# Side-chain substitutions in a minibinder against a LysR family regulator

A surface that mixes aliphatic side chains with lysines, amides and an aromatic hydroxyl poses a double problem: a binder has to cover the hydrocarbon without stranding the polar groups. Such a site, mostly helical, was the target here, on a LysR family transcriptional regulator from Thiotrichales. The sequence used may represent one domain.

Target: TIKYIISVYETKSFITASEKCFVSQPALSMQIKKFEDYIGIQIFERGTKQVLITKSGMKIVNQAYKILDVVNNLKKIAELL

Starting binder, 78 residues: SPISADEFEEALELIFPTPNKDPEEFERVVREAYERFGPVLTRIVRIALEQSRQQGDEEVAALLAAIVEALERIEAAQ

All structures and changes in binding came from computation, not experiment. Each mutant was made from, and compared with, the best design up to that point, called the parent.

## Helices 1 and 3 against the target's C-terminal helix

The Arg43→His + Ala48→Phe mutant was predicted to be severely impaired in binding. No reliable complex was obtained. In the parent's helix 3, Arg43 lay against target Leu81, while Ala48 grazed target Asn73, Leu74 and Ile77. A phenyl ring may have crowded that space, although the histidine could also have been responsible.

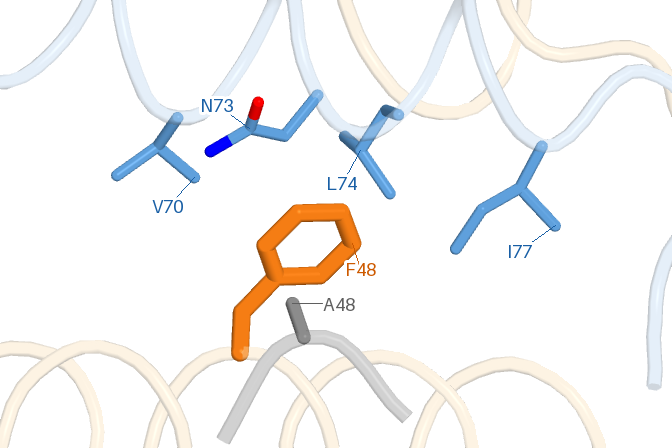
Ala48→Phe near target Val70, Asn73, Leu74 and Ile77, with the old side chain gray, the new one orange and target residues blue. Here and below, any dashes link polar atoms that lie close in one sampled model; a bond that most other predictions lack is treated as absent in the text.

The Glu13→Asp + Arg43→Tyr + Ala48→Gly mutant was expected to lose much affinity. Its placement was uncertain. Binder Glu13, in helix 1, had touched target Ile2 and hydrogen-bonded to the backbone of target Thr1. Aspartate has less reach, and glycine tends to destabilize helices, so several explanations were plausible.

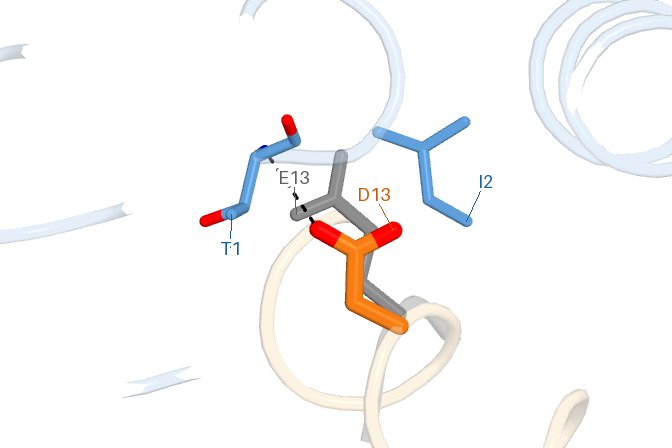
Glu13→Asp beside target Thr1 and Ile2.

The binder was next changed by Glu9→Gln + Leu12→Trp + Lys21→Asn. A large impairment was predicted, with no dependable binding mode. Glutamine removed the charge that had paired binder Glu9 with target Lys3 and Lys75, and tryptophan may have been too bulky where Leu12 met target Val71 and Leu74. Binder Lys21 had been peripheral.

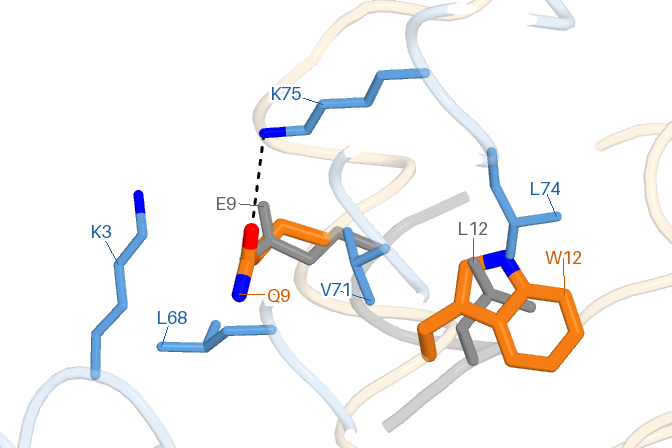
Glu9→Gln and Leu12→Trp with target Lys3, Leu68, Val71, Leu74 and Lys75.

Phe8→Ile + Ala48→Glu was computed to bind worse than the parent. The model did not settle on a position for it. The binder lost the ring that had rested on target Leu74 and Lys75, and acquired a carboxylate at position 48, where nonpolar neighbors would probably compensate poorly for its desolvation.

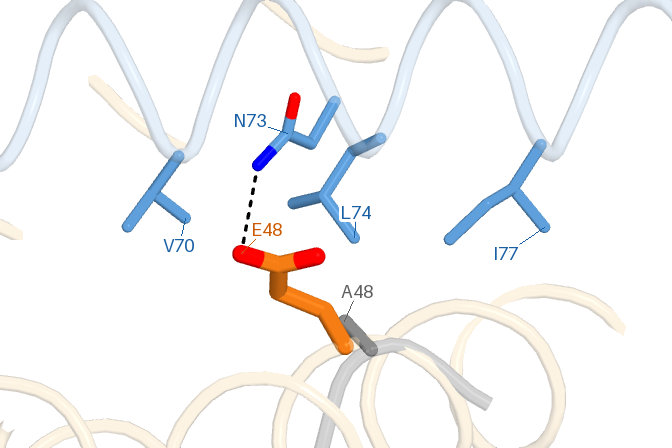
Ala48→Glu near target Val70, Asn73, Leu74 and Ile77.

Ala5→Asp + Phe8→Tyr + Pro17→Met made a much looser binder in the prediction. No trustworthy geometry was available to explain this. Binder Ala5 had only brushed target Lys75, and Pro17 had sat against target Phe35 and Ile39. The added hydroxyl at position 8 or the longer chain at 17 may have fitted badly.

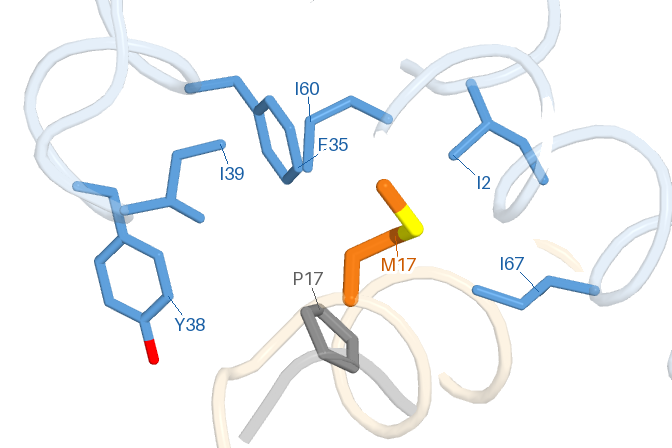
Pro17→Met among target Ile2, Phe35, Tyr38, Ile39, Ile60 and Ile67.

For Glu24→Pro + Ile44→Ala + Gln51→Asn, predicted binding was strongly impaired. The complex was again poorly defined. Binder Ile44 had nestled among target Leu74, Ile77, Ala78 and Leu81, a patch that alanine would largely leave uncovered. Shortening Gln51 also risked its hydrogen bond to target Asn73, whereas binder Glu24 had no persistent partner.

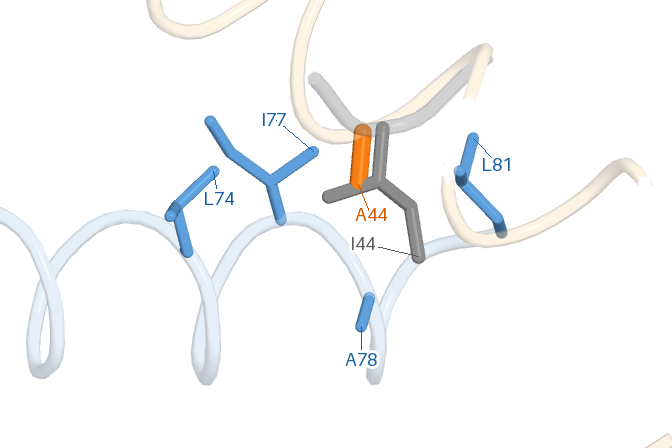
Ile44→Ala facing target Leu74, Ile77, Ala78 and Leu81.

## Helix 1 near target Ile2 and Phe35

The Glu13→His + Glu25→Met + Arg43→Lys mutant was expected to lose a great deal of affinity. It could not be placed with confidence. The replaced binder residues had engaged target Thr1 and Ile2, Tyr38, and Leu81, respectively. Separate edges of the interface were thus altered together, and their effects could not be distinguished.

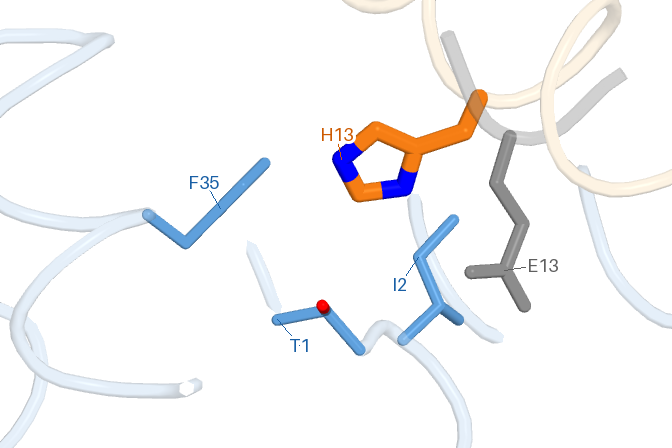
Glu13→His with target Thr1, Ile2 and Phe35.

The binder was then given Ala5→Leu + Leu14→Lys + Pro17→Val. The predicted result was enhanced binding. Leu5 reached target Glu79, Val17 kept target Phe35 while exchanging Ile39 for Ile2, and binder Phe8 gained target Ala78. Binder residues 14, 18 and 25 all loosened their hold on target Tyr38, and the hydrogen bond to target Thr1 disappeared. Better packing along helix 1 may have outweighed those losses. This mutant became the parent.

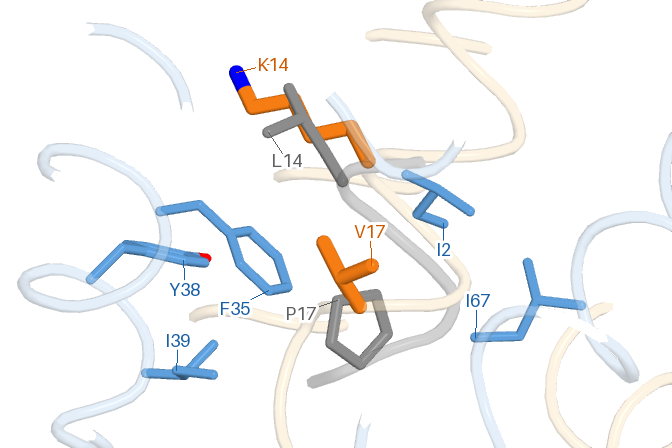
Pro17→Val and Leu14→Lys with target Ile2, Phe35, Tyr38, Ile39 and Ile67.

Phe16→Tyr + Val17→Ala + Val45→Ile ranked below the new parent in computed binding. Binder Phe16 had spanned target Ile67, Val70, Val71 and Leu74, but tyrosine retained only Ile67, perhaps because its hydroxyl suited this oily surface poorly. Ala17 no longer reached target Ile2. Packing of Ile45 on target Leu74 and a restored bond from binder Glu13 to target Thr1 apparently did not compensate.

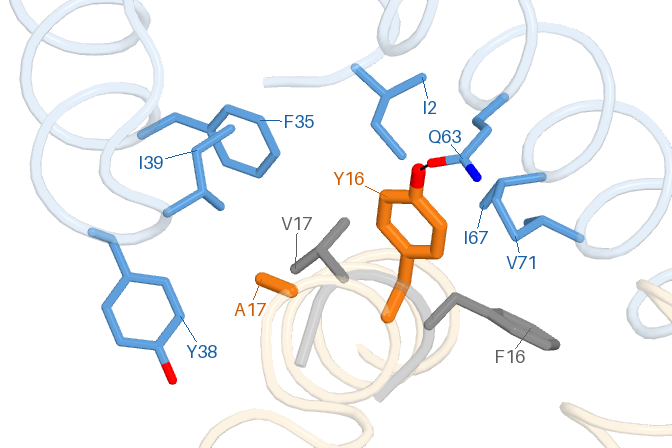
Phe16→Tyr and Val17→Ala with target Ile2, Phe35, Tyr38, Ile39, Gln63, Ile67 and Val71.

## The surface around target Leu74

Leu12→Lys + Phe16→Ile + Ile44→Val was predicted to leave the binder far looser than its parent. No credible arrangement emerged. Each original side chain had contacted target Leu74. Introducing a charge at one position and trimming the others probably undermined this shared hydrophobic cluster.

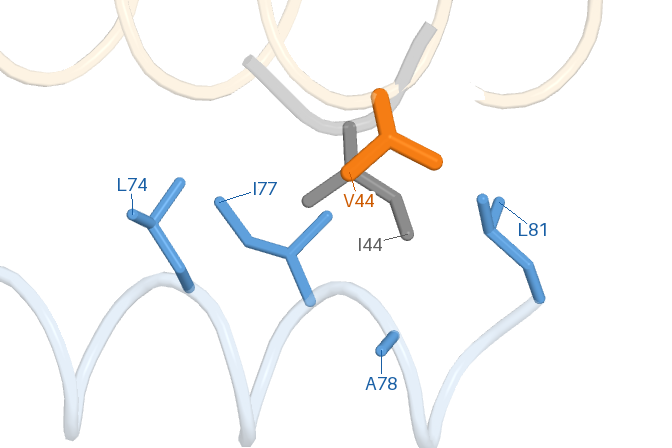
Ile44→Val with target Leu74, Ile77, Ala78 and Leu81, the mutant superimposed on the parent's pose.

In the Leu5→Arg + Arg43→Leu + Ala48→Phe mutant, modelled binding was heavily impaired. Its orientation remained unresolved. Binder Ala48 by now sat directly against target Leu74, where a ring would presumably lack room. Arginine near target Glu79 and leucine near target Leu81 looked chemically reasonable, but any benefit was hidden in this combination.

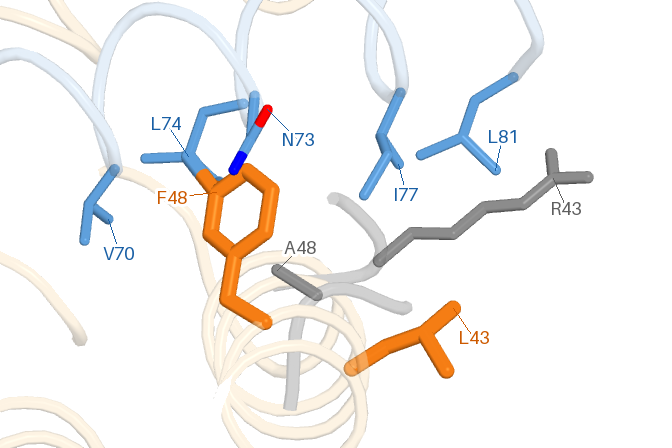
Ala48→Phe and Arg43→Leu with target Val70, Asn73, Leu74, Ile77 and Leu81.

The Glu9→Arg + Val40→Ile + Ile47→Leu mutant was expected to lose affinity. Arg9 still touched target Val71, but the salt bridges to target Lys3 and Lys75 gave way to a positive charge close to Lys75, from which binder Phe8 also withdrew. Leu47 preserved contact with target Ile77, and Ile40 reached target Leu81, leaving charge reversal as the likeliest cause.

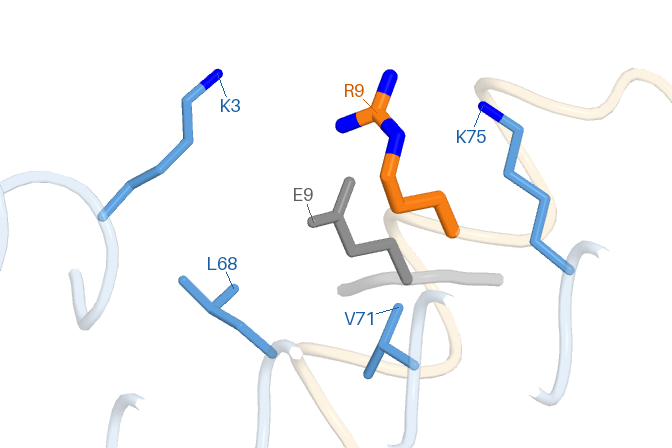
Glu9→Arg with target Lys3, Leu68, Val71 and Lys75.

## The rim around target Tyr38 and Gln63

The binder was altered by Glu25→Leu + Val40→Ala. Essentially no net effect on binding was predicted, and the parent was retained. Leu25, in helix 2, skimmed target Tyr38 as glutamate had, and Ala40 gave up a marginal contact with target Leu81. Binder Thr18 gained a hydrogen bond to Tyr38 and Ile47 reached Leu81, so small changes may have cancelled.

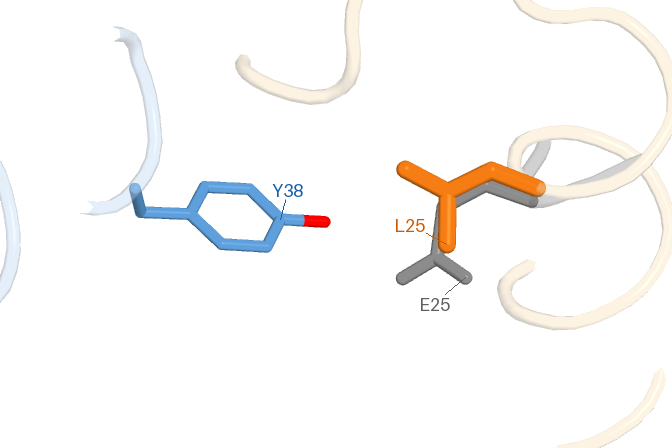
Glu25→Leu beside target Tyr38.

Thr18→Ser + Ala62→Gln was computed to bind far better than the parent. The substituted residues' own contacts did not explain this: Ser18 only grazed target Tyr38, and position 62, in helix 4, stayed off the interface. However, binder Asn20 now lay against target Ile39 and hydrogen-bonded to target Gln63, and binder Glu25 regained Tyr38, although Val17 slipped from target Ile2. An indirect reseating of the rim seemed plausible. Both substitutions were carried forward.

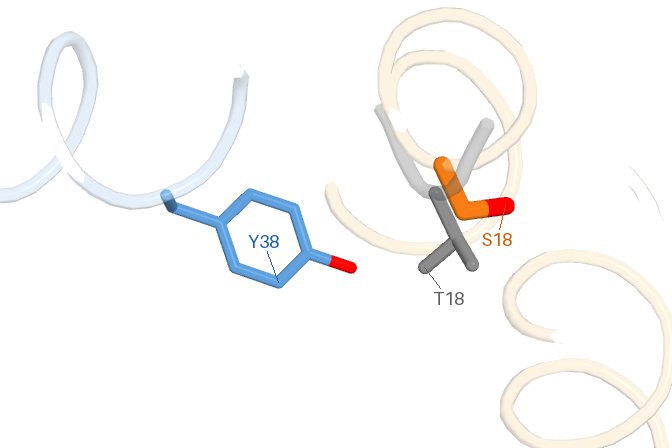
Thr18→Ser beside target Tyr38.

Phe8→Ala + Phe16→Leu + Asn20→His gave a much looser binder than this parent, according to the model. Ala8 lost target Leu74, Lys75 and Ala78. Leu16 kept target Ile67 and Val70 but not Val71 or Leu74, and binder Leu12 also left Val71. His20 did not reproduce the hydrogen bond to target Gln63. Reduced nonpolar coverage and a weaker rim probably both contributed.

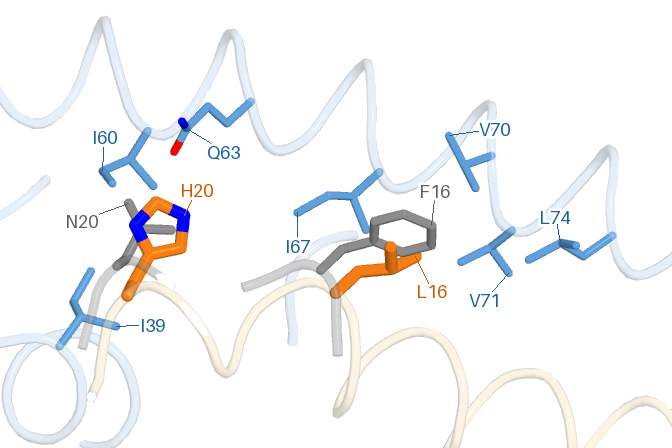
Phe16→Leu and Asn20→His with target Ile39, Ile60, Gln63, Ile67, Val70, Val71 and Leu74.

With Asn20→Arg + Gln51→Met, predicted binding was greatly impaired. Arg20 found no lasting partner, and Met51 traded the hydrogen bond to target Asn73 for contact with target Ile77. Binder Pro19 replaced Lys21 against target Tyr38, and binder Ile47 gained target Leu81. The added nonpolar contacts apparently could not stand in for the lost amide hydrogen bonds.

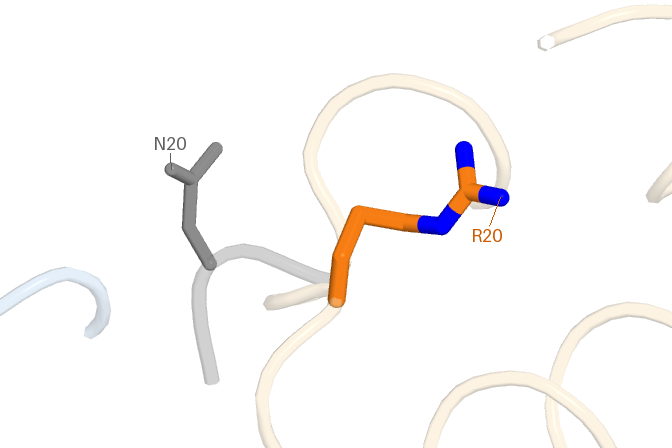
Asn20→Arg with the parent superimposed on the mutant's pose, and no target residue near enough to be drawn.

## The flanks at target Lys75 and Lys66

The Glu9→Asp + Glu13→Gln + Val40→Ile mutant was expected to gain affinity. Asp9 kept the salt bridge to target Lys75 while releasing Lys3 and Val71, and Gln13 remained on target Ile2. Binder Ile40 and Ile47 both closed on target Leu81, although Phe8 left target Leu74. Fuller coverage of Leu81 may have helped, but Ile40 had also appeared in the weaker Arg9 mutant and was no guarantee of improvement. This design became the parent.

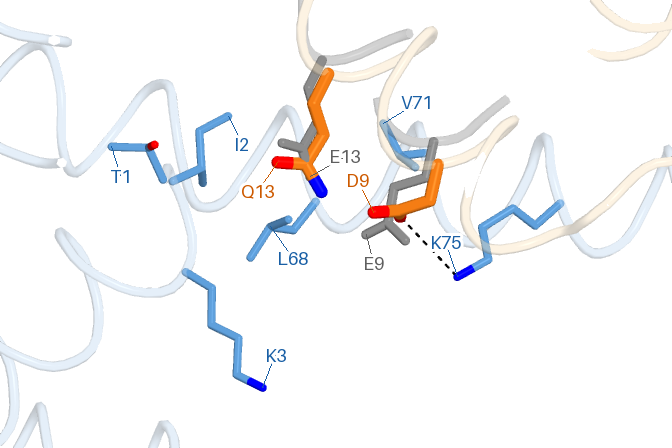
Glu9→Asp and Glu13→Gln with target Thr1, Ile2, Lys3, Leu68, Val71 and Lys75.

The binder was further changed by Phe8→Asn + Asp9→Glu + Glu25→Met. A steep fall in binding was predicted, and no well-supported complex formed. Glutamate at position 9 had served earlier parents, so suspicion fell on the other substitutions. Asparagine removed the ring lying on target Lys75 and Ala78, and methionine could not keep the hydrogen bond that binder Glu25 now made to target Tyr38.

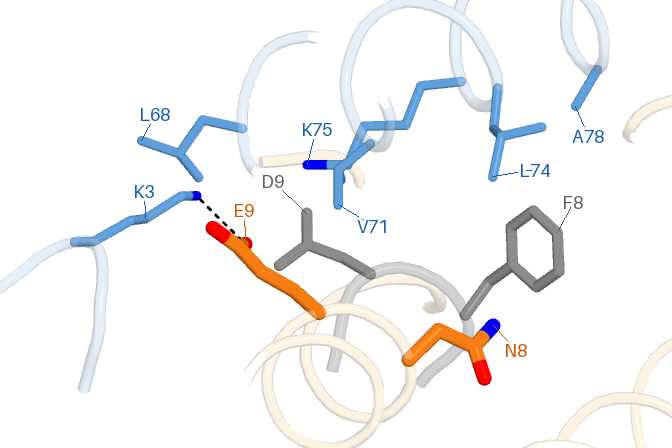
Asp9→Glu and Phe8→Asn with target Lys3, Leu68, Val71, Leu74, Lys75 and Ala78.

Leu5→Ser + Asn20→Asp + Glu59→Leu was computed to bind far worse than the parent. Ser5 lost target Glu79, Asp20 lost target Ile39 and Gln63, and Leu59 forfeited the salt bridge to target Lys66. Binder Lys21 also left target Tyr38. Binder Asp57 took up Lys66 and Ile3 reached target Ala78, seemingly to little avail. Aspartate resembles asparagine in shape, but its side chain cannot ordinarily donate a hydrogen bond, which may have mattered here.

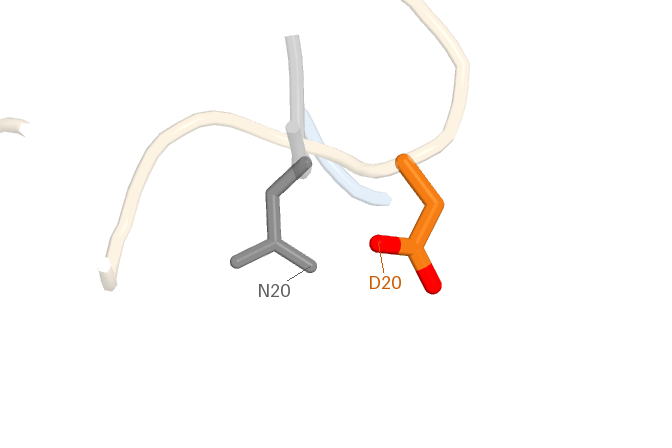
Asn20→Asp with the parent superimposed on the mutant's pose, and no target residue within drawing range.

## The interface as a whole

The best design carried Ala5→Leu + Glu9→Asp + Glu13→Gln + Leu14→Lys + Pro17→Val + Thr18→Ser + Val40→Ile + Ala62→Gln. It was predicted to bind far better than the starting binder, with a confidently modelled interface.

Final binder: SPISLDEFDEALQKIFVSPNKDPEEFERVVREAYERFGPILTRIVRIALEQSRQQGDEEVAQLLAAIVEALERIEAAQ

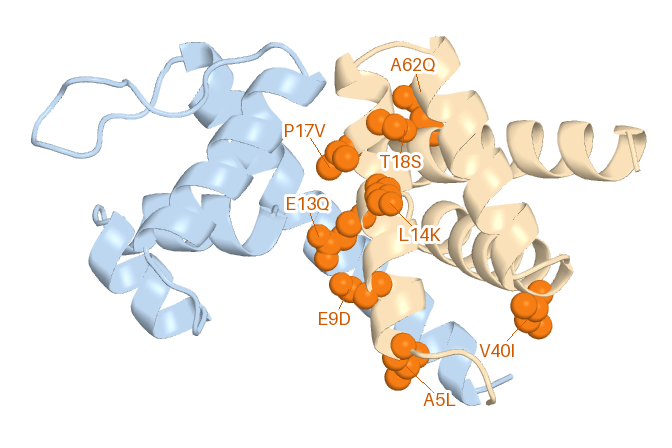
The final complex, with the target pale blue, the binder pale orange and side chains differing from the start as orange spheres.

Because substitutions were always combined, preferences at single positions remained inferences. The predictions favored a hydrophobic center: binder Phe16 and Leu12 over the target strip of Ile67, Val70, Val71 and Leu74, Phe8 against target Lys75 and Ala78, and Ile44 and a small Ala48 around Leu74. Aliphatic side chains extended this coverage, with binder Ile40 and Ile47 at target Leu81, Leu5 at target Glu79, and Val17 at target Ile2 and Phe35.

At the margins, the predictions favored acids at binder positions 9 and 59, facing target Lys75 and Lys66, and amides at 20 and 51, bonding to target Gln63 and Asn73. Binder Glu25 at target Tyr38 and Arg43 at target Leu81 completed the rim, and every mutant replacing Arg43 fared much worse. The changes to avoid, on this evidence, were shrinking the central side chains or making them polar, adding bulk or charge at position 48, placing a positive charge opposite target Lys75, and giving up the amide hydrogen bonds.